An exposed β-strand edge poses an awkward chemical problem: its backbone groups are already satisfied by water, and a binder must replace those hydrogen bonds while accommodating the side chains around them. The target here, the copper chaperone PCu(A)C from Dasania, presents such a strand alongside loops of mixed hydrophobic and charged character.

The target sequence, possibly a single domain of the protein, is: MRIIVTCLLLMMAGWVQAELKIEQAYVRGLPPGQPNTAAFMSLNNTGSQPLTLTAISSPAAQSVELHTSRQHGDMVHMEKLDSLQIAAAETVVLQPGGHHLMLLGLHQPLAEGDSVILQFSFSDGSQTSAKLAVRSVLNEPAAQQHQHHH

The starting design, a 65-residue minibinder, is: DFLDEFFKKLKKPEKTKNSVSFDIEDLDEFVEYIKKNGGEAELKKLDDDKLKDVFLEYYYSFYNR

In silico complex, binder last:
């Protein structure tokens, strides 16, 4: 009886960690020899509690960091963020020119057709994983990459 | 490396533990450098805004090595 209940509780814990939906996600494919790249996505908290993202990792890279970019006067400021809070029922968009993930120290070059696993850790001890397609920088979705016209 | 020659000529950015700052004109100079010098063929195919994004990602990597 106890062993069966314990096994069921472990299975239920895995189900609870599916409250974040990761959508429209990809890793940017750059020319070979680039040691770093970026990942973009929408993070949709479908749960009733806030989530605080505190760490990201991937077997494809030495580290994964959450970054933001902003312009202040004639300067561009790039900053690493230690955490990101996603309120209940909120979607946070990670996109070029805003918040994004940086994959630092890639173990191998990434090309169109490859996939990358990301592992997300939250302050409440929950985790979520996602499998992201690599898209060549030439093939990125136009709506996600443009604020401008030529 | 073609890109390394460009980055060696830039002013050193302001850098702290978690951040780096650089002049917006460096983004414009990078775009001009790629268009004039040809570098890697894939970079030359990118529009200006995407080239600026690649600069931000590559530049950060260069100074955090």

All structures, and all judgments of whether binding rises, falls or holds, come from computation rather than measurement. Mutations are always in the binder, and the partners they contact are in the target. Each variant is compared with the parent sequence, the best design up to that point.

## Variant 1: strand and fourth helix

V20H, K50I and L56F alter three contacts. Val20 pairs its backbone with the target's Met78, Leu56 rests against the same methionine, and Lys50 hydrogen-bonds to the Val137 backbone. Predicted binding is weaker, and no reliable complex emerges. Larger rings may crowd Met78, although the three effects cannot be separated.

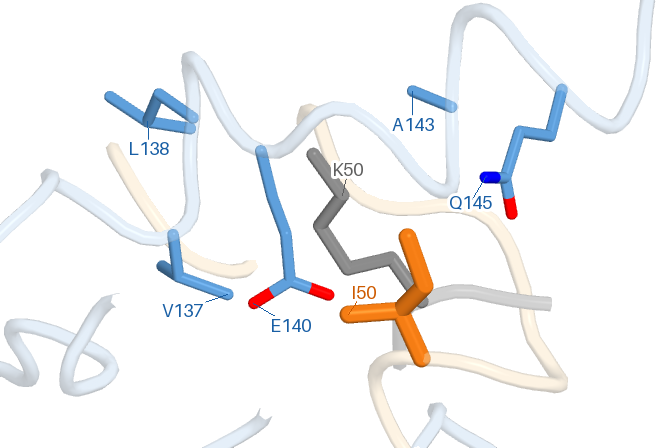
K50I near target Val137, Leu138 and Glu140, with the old side chain gray, the new one orange and target residues blue. In every panel, a dashed line is a polar contact in that particular model; a bond that most other predictions lack is treated as absent in the text.

## Variant 2: introducing charges

S21D changes a hydrogen-bond partner of the target's His77, E42R a residue lying against Pro31 and Leu138, and D47S a loop residue without lasting contact. The variant ranks far worse and cannot be placed confidently. Either new charge could disturb an existing contact.

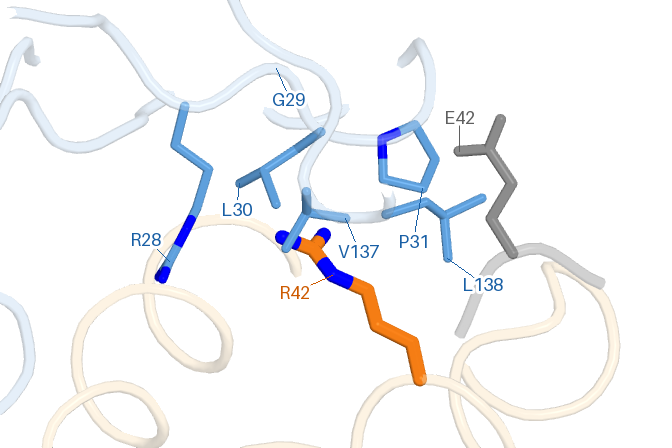
E42R near target Arg28, Pro31 and Leu138.

## Variant 3: loop and helix aromatics

N18Y alters a residue whose backbone bonds to the target's Lys80, while Y60H replaces a ring lying on His67 and Met78. The pair is expected to hurt, and the binding mode becomes uncertain. A smaller, more polar histidine may cover the methionine less well.

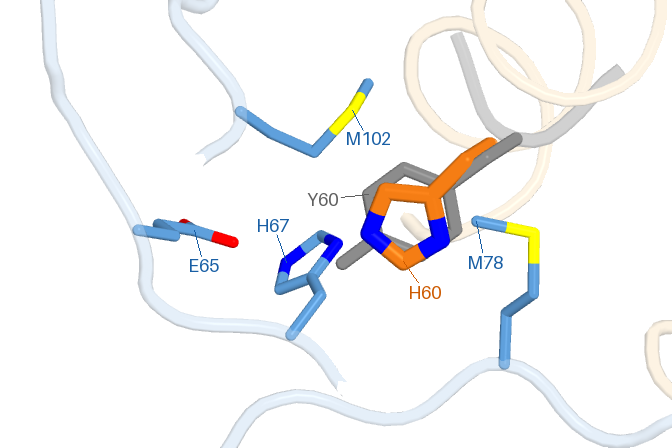
Y60H near target His67, Met78 and Met102.

## Variant 4: strand and connecting loop

D23R changes a residue that only grazes the target's Asp74 and Met75; L46N removes a leucine nestled against Val137 and Leu138. Predicted binding is essentially unchanged. Arg23 settles on Met75, while Asn46 scarcely reaches its partners, so a gain may offset a loss. The parent sequence stays.

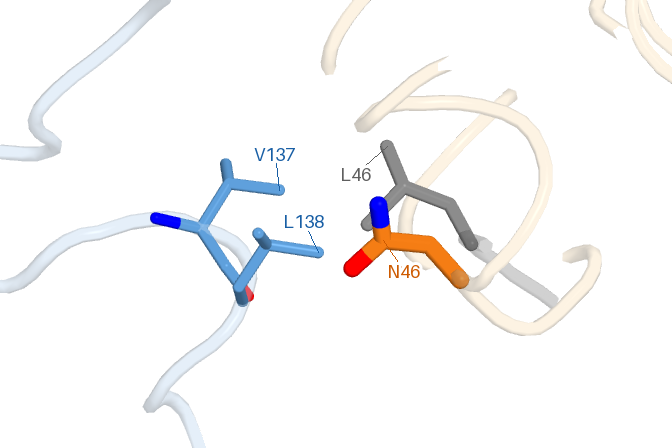
L46N beside target Val137 and Leu138.

## Variant 5: fourth helix and terminus

K50R replaces the lysine bonded to the target's Val137 backbone, and R65D changes a terminus with no steady partner. The variant ranks about the same and is not retained. Arg50 forms a salt bridge with Glu140 and bonds to the Pro141 backbone, apparently trading one polar anchor for another.

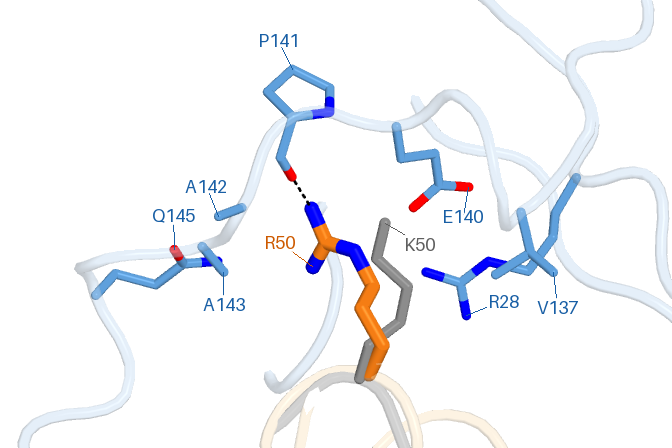
K50R near target Val137, Glu140 and Pro141.

## Variant 6: around the paired strand

V20L and I24E alter residues whose backbones pair with the target's Met78 and Asp74; Ile24 also touches Gln71, Met75 and Val76. D48I lies outside the steady contacts. Predicted binding is reduced, with no dependable model of the complex. Glutamate plausibly sacrifices hydrophobic packing and repels Asp74.

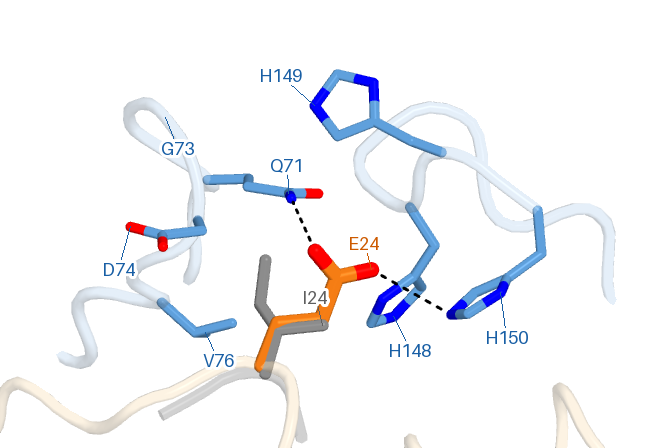
I24E near target Gln71, Asp74 and Val76.

## Variant 7: around Met78 and Arg28

F22L, L56I and E57Q are made together. Phe22 pairs with the target's Val76 and covers Val76 and Met78, Leu56 touches Met78, and Glu57 forms a salt bridge with Arg28 while contacting Ala38 and Met102. This variant is predicted to bind more tightly and becomes the parent sequence.

The binder shifts: Ile56 reaches both Val76 and Met78, Gln57 hydrogen-bonds to Arg28, and Asp53 gains contact with Pro96. Leu22 has no steady partner, however, and backbone bonds to Met78 and Lys80 disappear. Neutral glutamine may suit the partly hydrophobic surroundings, but the contacts do not clearly explain the gain.

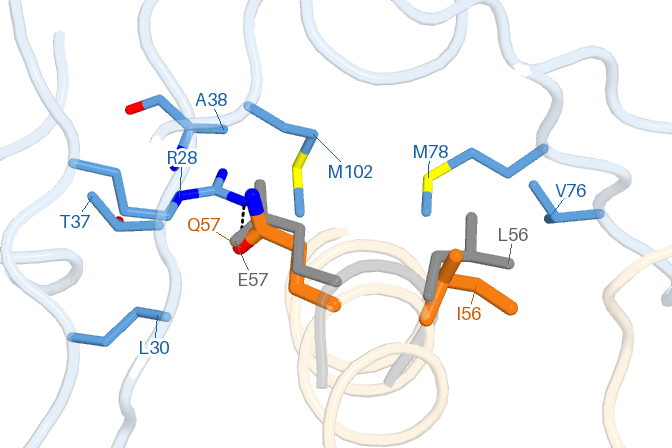
E57Q and L56I near target Arg28, Val76 and Met78.

## Variant 8: positions 18 and 50

N18D changes a residue now without steady contact. K50L removes a lysine that bonds to the target's Val137 backbone and pairs with Glu140. Predicted binding holds level, so neither is kept. The binder shifts, restoring backbone bonds to Lys80 and Met78, and Leu50 lies against Val137 and Glu140. Recovered pairing may be offset by the lost lysine bonds or by Asp18 approaching the target's Asp82.

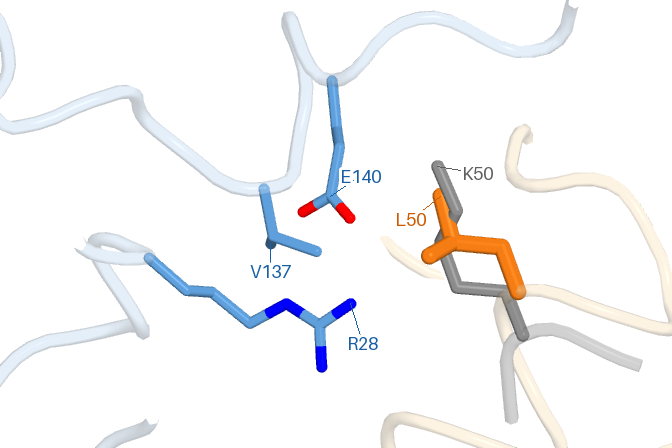
K50L near target Arg28, Val137 and Glu140.

## Variant 9: neighbours on the fourth helix

Q57E alters the hydrogen-bond partner of the target's Arg28, Y58L replaces a ring on Leu30 and Gln34, and K15F changes a noncontacting loop residue. The combination ranks worse. In a shifted complex, Glu57 regains its salt bridge, Leu58 touches only Gln34, and Phe15 finds no partner. A salt bridge alone evidently guarantees nothing, perhaps because burying charge is costly.

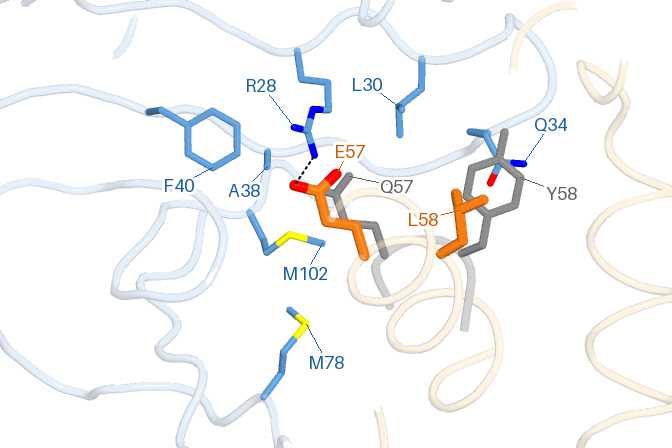
Q57E and Y58L near target Arg28, Leu30 and Gln34.

## Variant 10: facing two target loops

L46Y changes the leucine on the target's Val137 and Leu138, and Y58T the tyrosine on Leu30 and Gln34. Predicted binding is much weaker, and the binder has no trustworthy placement. Tyrosine may be too bulky at 46, or threonine too short and helix-averse at 58.

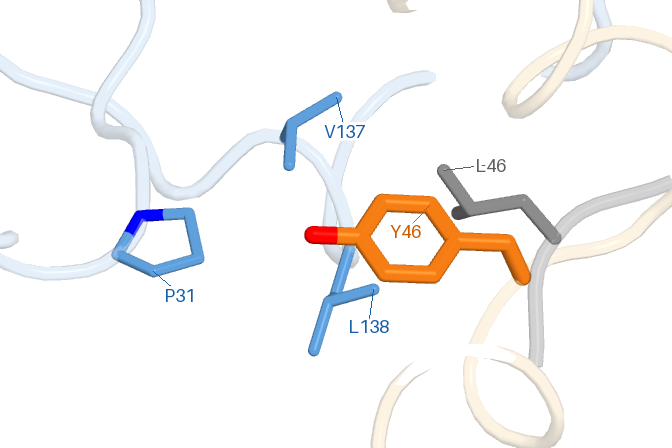
L46Y near target Pro31, Val137 and Leu138.

## Variant 11: near Arg28 and Pro96

D53Y replaces an aspartate that pairs with the target's Arg28 and touches Pro96. K15I changes a residue with no steady partner, and N37S one that merely brushes Pro32 to Gln34. Together they are expected to hurt greatly, leaving no convincing complex. Exchanging the salt bridge for a bulky ring is the likeliest cause.

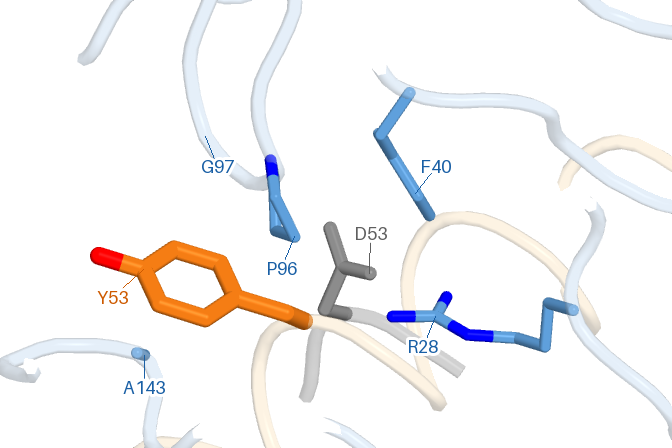
D53Y near target Arg28, Phe40 and Pro96.

## Variant 12: three structural elements

V20T, E42Y and V54R alter, respectively, a faint contact with the target's Val76, packing on Pro31 and Leu138, and packing on Leu30. The variant ranks far worse, and its orientation is unresolved. Arg54 may fit poorly against a leucine, though the other mutations could contribute.

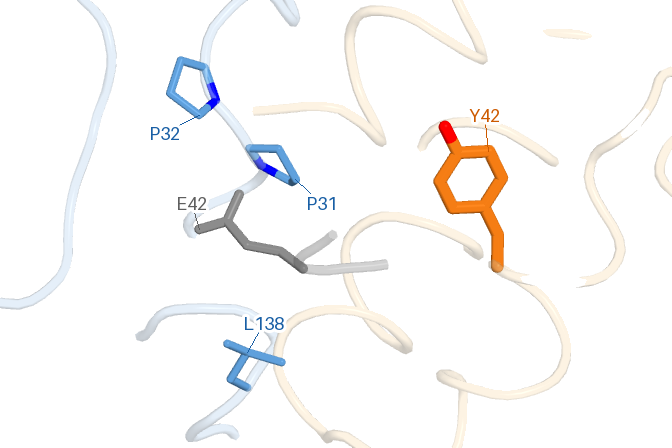
E42Y near target Pro31, Pro32 and Leu138.

## Variant 13: two leucines

L43I changes a helical residue touching the target's Pro31, and L46E the loop residue on Val137 and Leu138. Predicted binding is sharply reduced, without a credible structure. Since asparagine is tolerated at 46 in variant 4, added charge or altered branching at 43 seems a better explanation than loss of Leu46 alone.

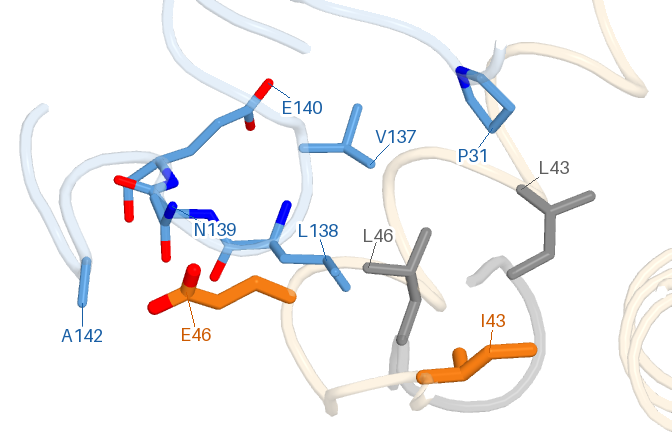
L46E and L43I near target Pro31, Val137 and Leu138.

## Variant 14: larger side chains

V20I enlarges a residue just reaching the target's Val76, and Y60W the ring on His67, Met78, Met102 and Leu104. No real change in binding is predicted, and the parent sequence stands. Ile20 now packs against Val76 and Trp60 keeps the same partners, suggesting that tyrosine already covers this patch adequately.

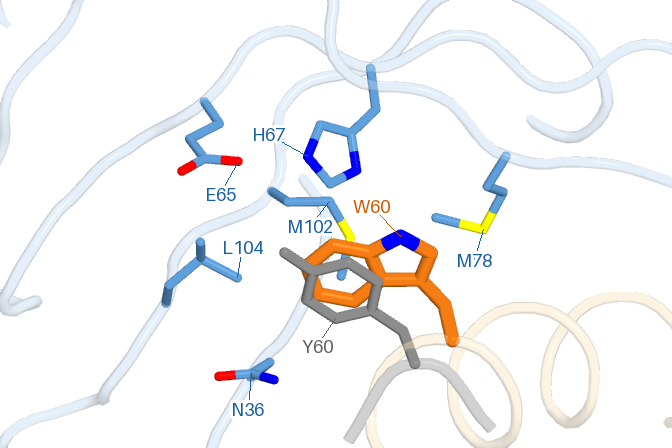
Y60W near target His67, Met78, Met102 and Leu104.

## Variant 15: positions 18 and 58

N18D changes the unengaged asparagine, and Y58L the tyrosine on the target's Leu30 and Gln34. Predicted binding is greatly improved, and this becomes the parent sequence.

Asp18 bonds through its backbone to Lys80, Ser19 meets Glu79, Val20 pairs with Met78, and Ser21 hydrogen-bonds to His77. Leu58 retains only Gln34, and Ile56 leaves Met78. Restored strand pairing probably matters, and variant 8 also links it to N18D. Both mutations occur in earlier variants that rank no better, so their value appears to depend on context.

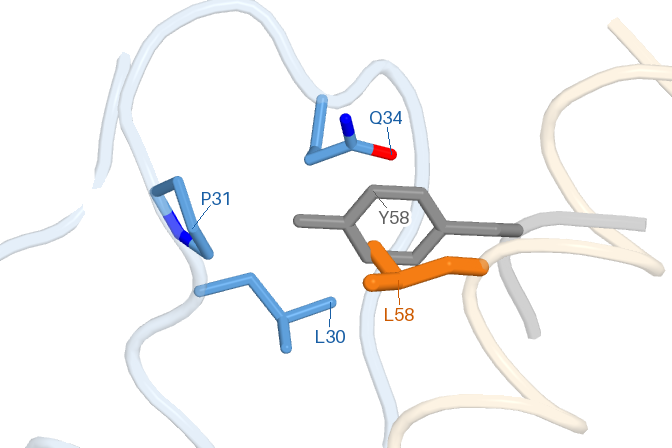
Y58L near target Leu30, Pro31 and Gln34.

## Variant 16: strand flanks and helix

D18S alters the backbone partner of the target's Lys80, E25L a residue skimming Asp74, and L58Y the contact with Gln34. The variant is predicted to bind far more weakly and adopts no reliable position. It removes both newly adopted residues, consistent with their importance, although E25L may share responsibility.

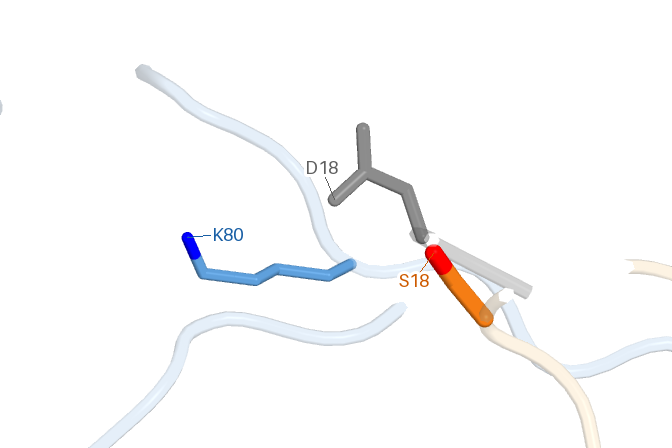
D18S beside target Lys80.

## Variant 17: along the fourth helix

K50M replaces the lysine bonded to the target's Val137 and Glu140, L58G the leucine on Gln34, and N64D a residue whose backbone bonds to Asn36. The set ranks far worse. Met50 touches Pro96 instead, while Gly58 and Asp64 have no steady partners. Because leucine is tolerated at 50 in variant 8, these losses, or helix loosening by glycine, may matter more.

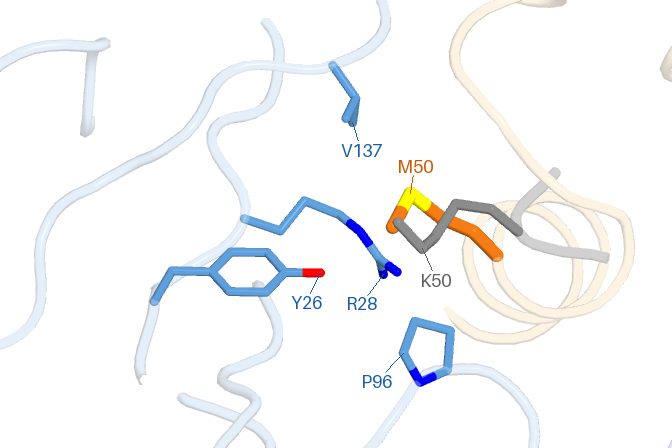
K50M near target Arg28, Pro96 and Val137.

## Variant 18: two polar residues

D23E lengthens an acid lying on the target's Met75 near Asp74, and K52Q changes a hydrogen-bond partner of Gln71. Predicted binding is weaker. The Met75 and Gln71 contacts survive, but the binder's Glu25 now approaches Asp74. Losing a positive charge may be unfavorable here, though the contacts explain little.

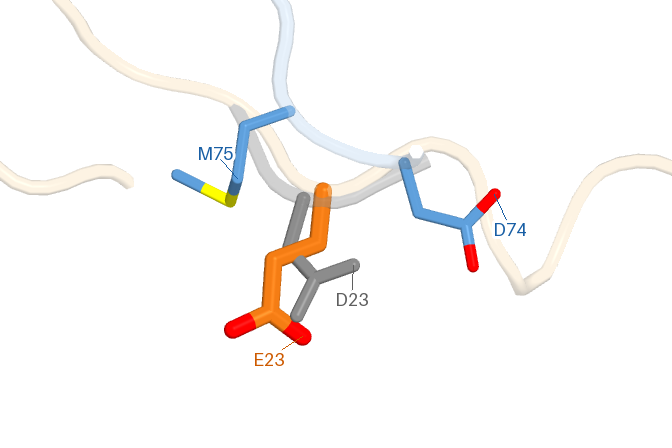
D23E beside target Asp74 and Met75.

## Variant 19: the third helix

E42D and K45E alter two residues lying against the target's Leu138. They are expected to hurt substantially. Asp42 keeps its contact, Glu45 nearly loses it, and the bond between binder Lys52 and target Gln71 disappears. The new side chains offer less hydrocarbon to the leucine, and their like charges may destabilize the helix.

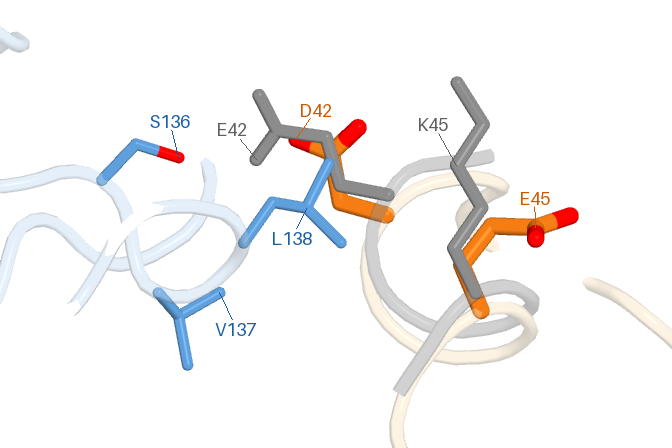
E42D and K45E near target Ser136, Val137 and Leu138.

## What the target favors

The best design is variant 15, which carries N18D, F22L, L56I, E57Q and Y58L. It ranks far better than the start and has a confidently predicted interface.

Its sequence is: DFLDEFFKKLKKPEKTKDSVSLDIEDLDEFVEYIKKNGGEAELKKLDDDKLKDVFIQLYYSFYNR

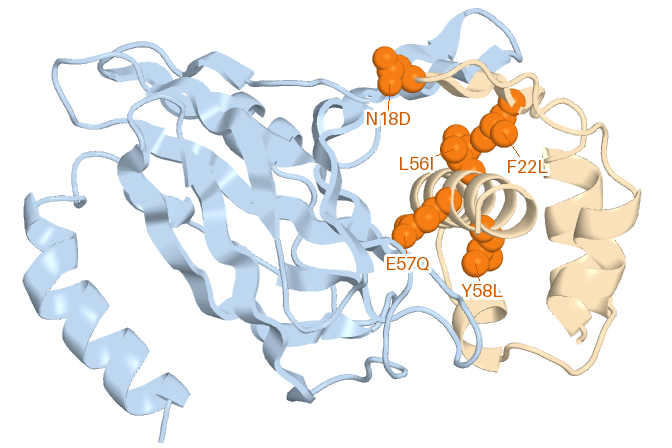
The final complex, with the target pale blue, the binder pale orange and side chains that differ from the start as orange spheres.

The predictions favor backbone pairing between binder residues 18 to 24 and the target's Asp74 to Lys80. That strand works with aspartate at 18, valine at 20, serine at 21 for His77, and aliphatic residues at 22 and 24.

On the fourth helix, they favor Asp53 and neutral Gln57 facing the target's Arg28, Ile56 on Val76, Leu58 at Gln34, and a large aromatic at 60 over His67, Met78 and Met102. Binder Ser61 and Asn64 bond to Asn36, and Lys52 to Gln71. Around the target's Val137, Leu138 and Glu140, the preferred arrangement combines the long side chains of Glu42 and Lys45, hydrophobic Leu46 and Lys50, although position 50 tolerates some variation.

The predictions disfavor variants with acids at 24, 45 or 46, replacement of Glu42, bulky rings at 46 or 53, and small residues at 58. Because every variant combines mutations, these preferences apply most securely to the combinations modelled.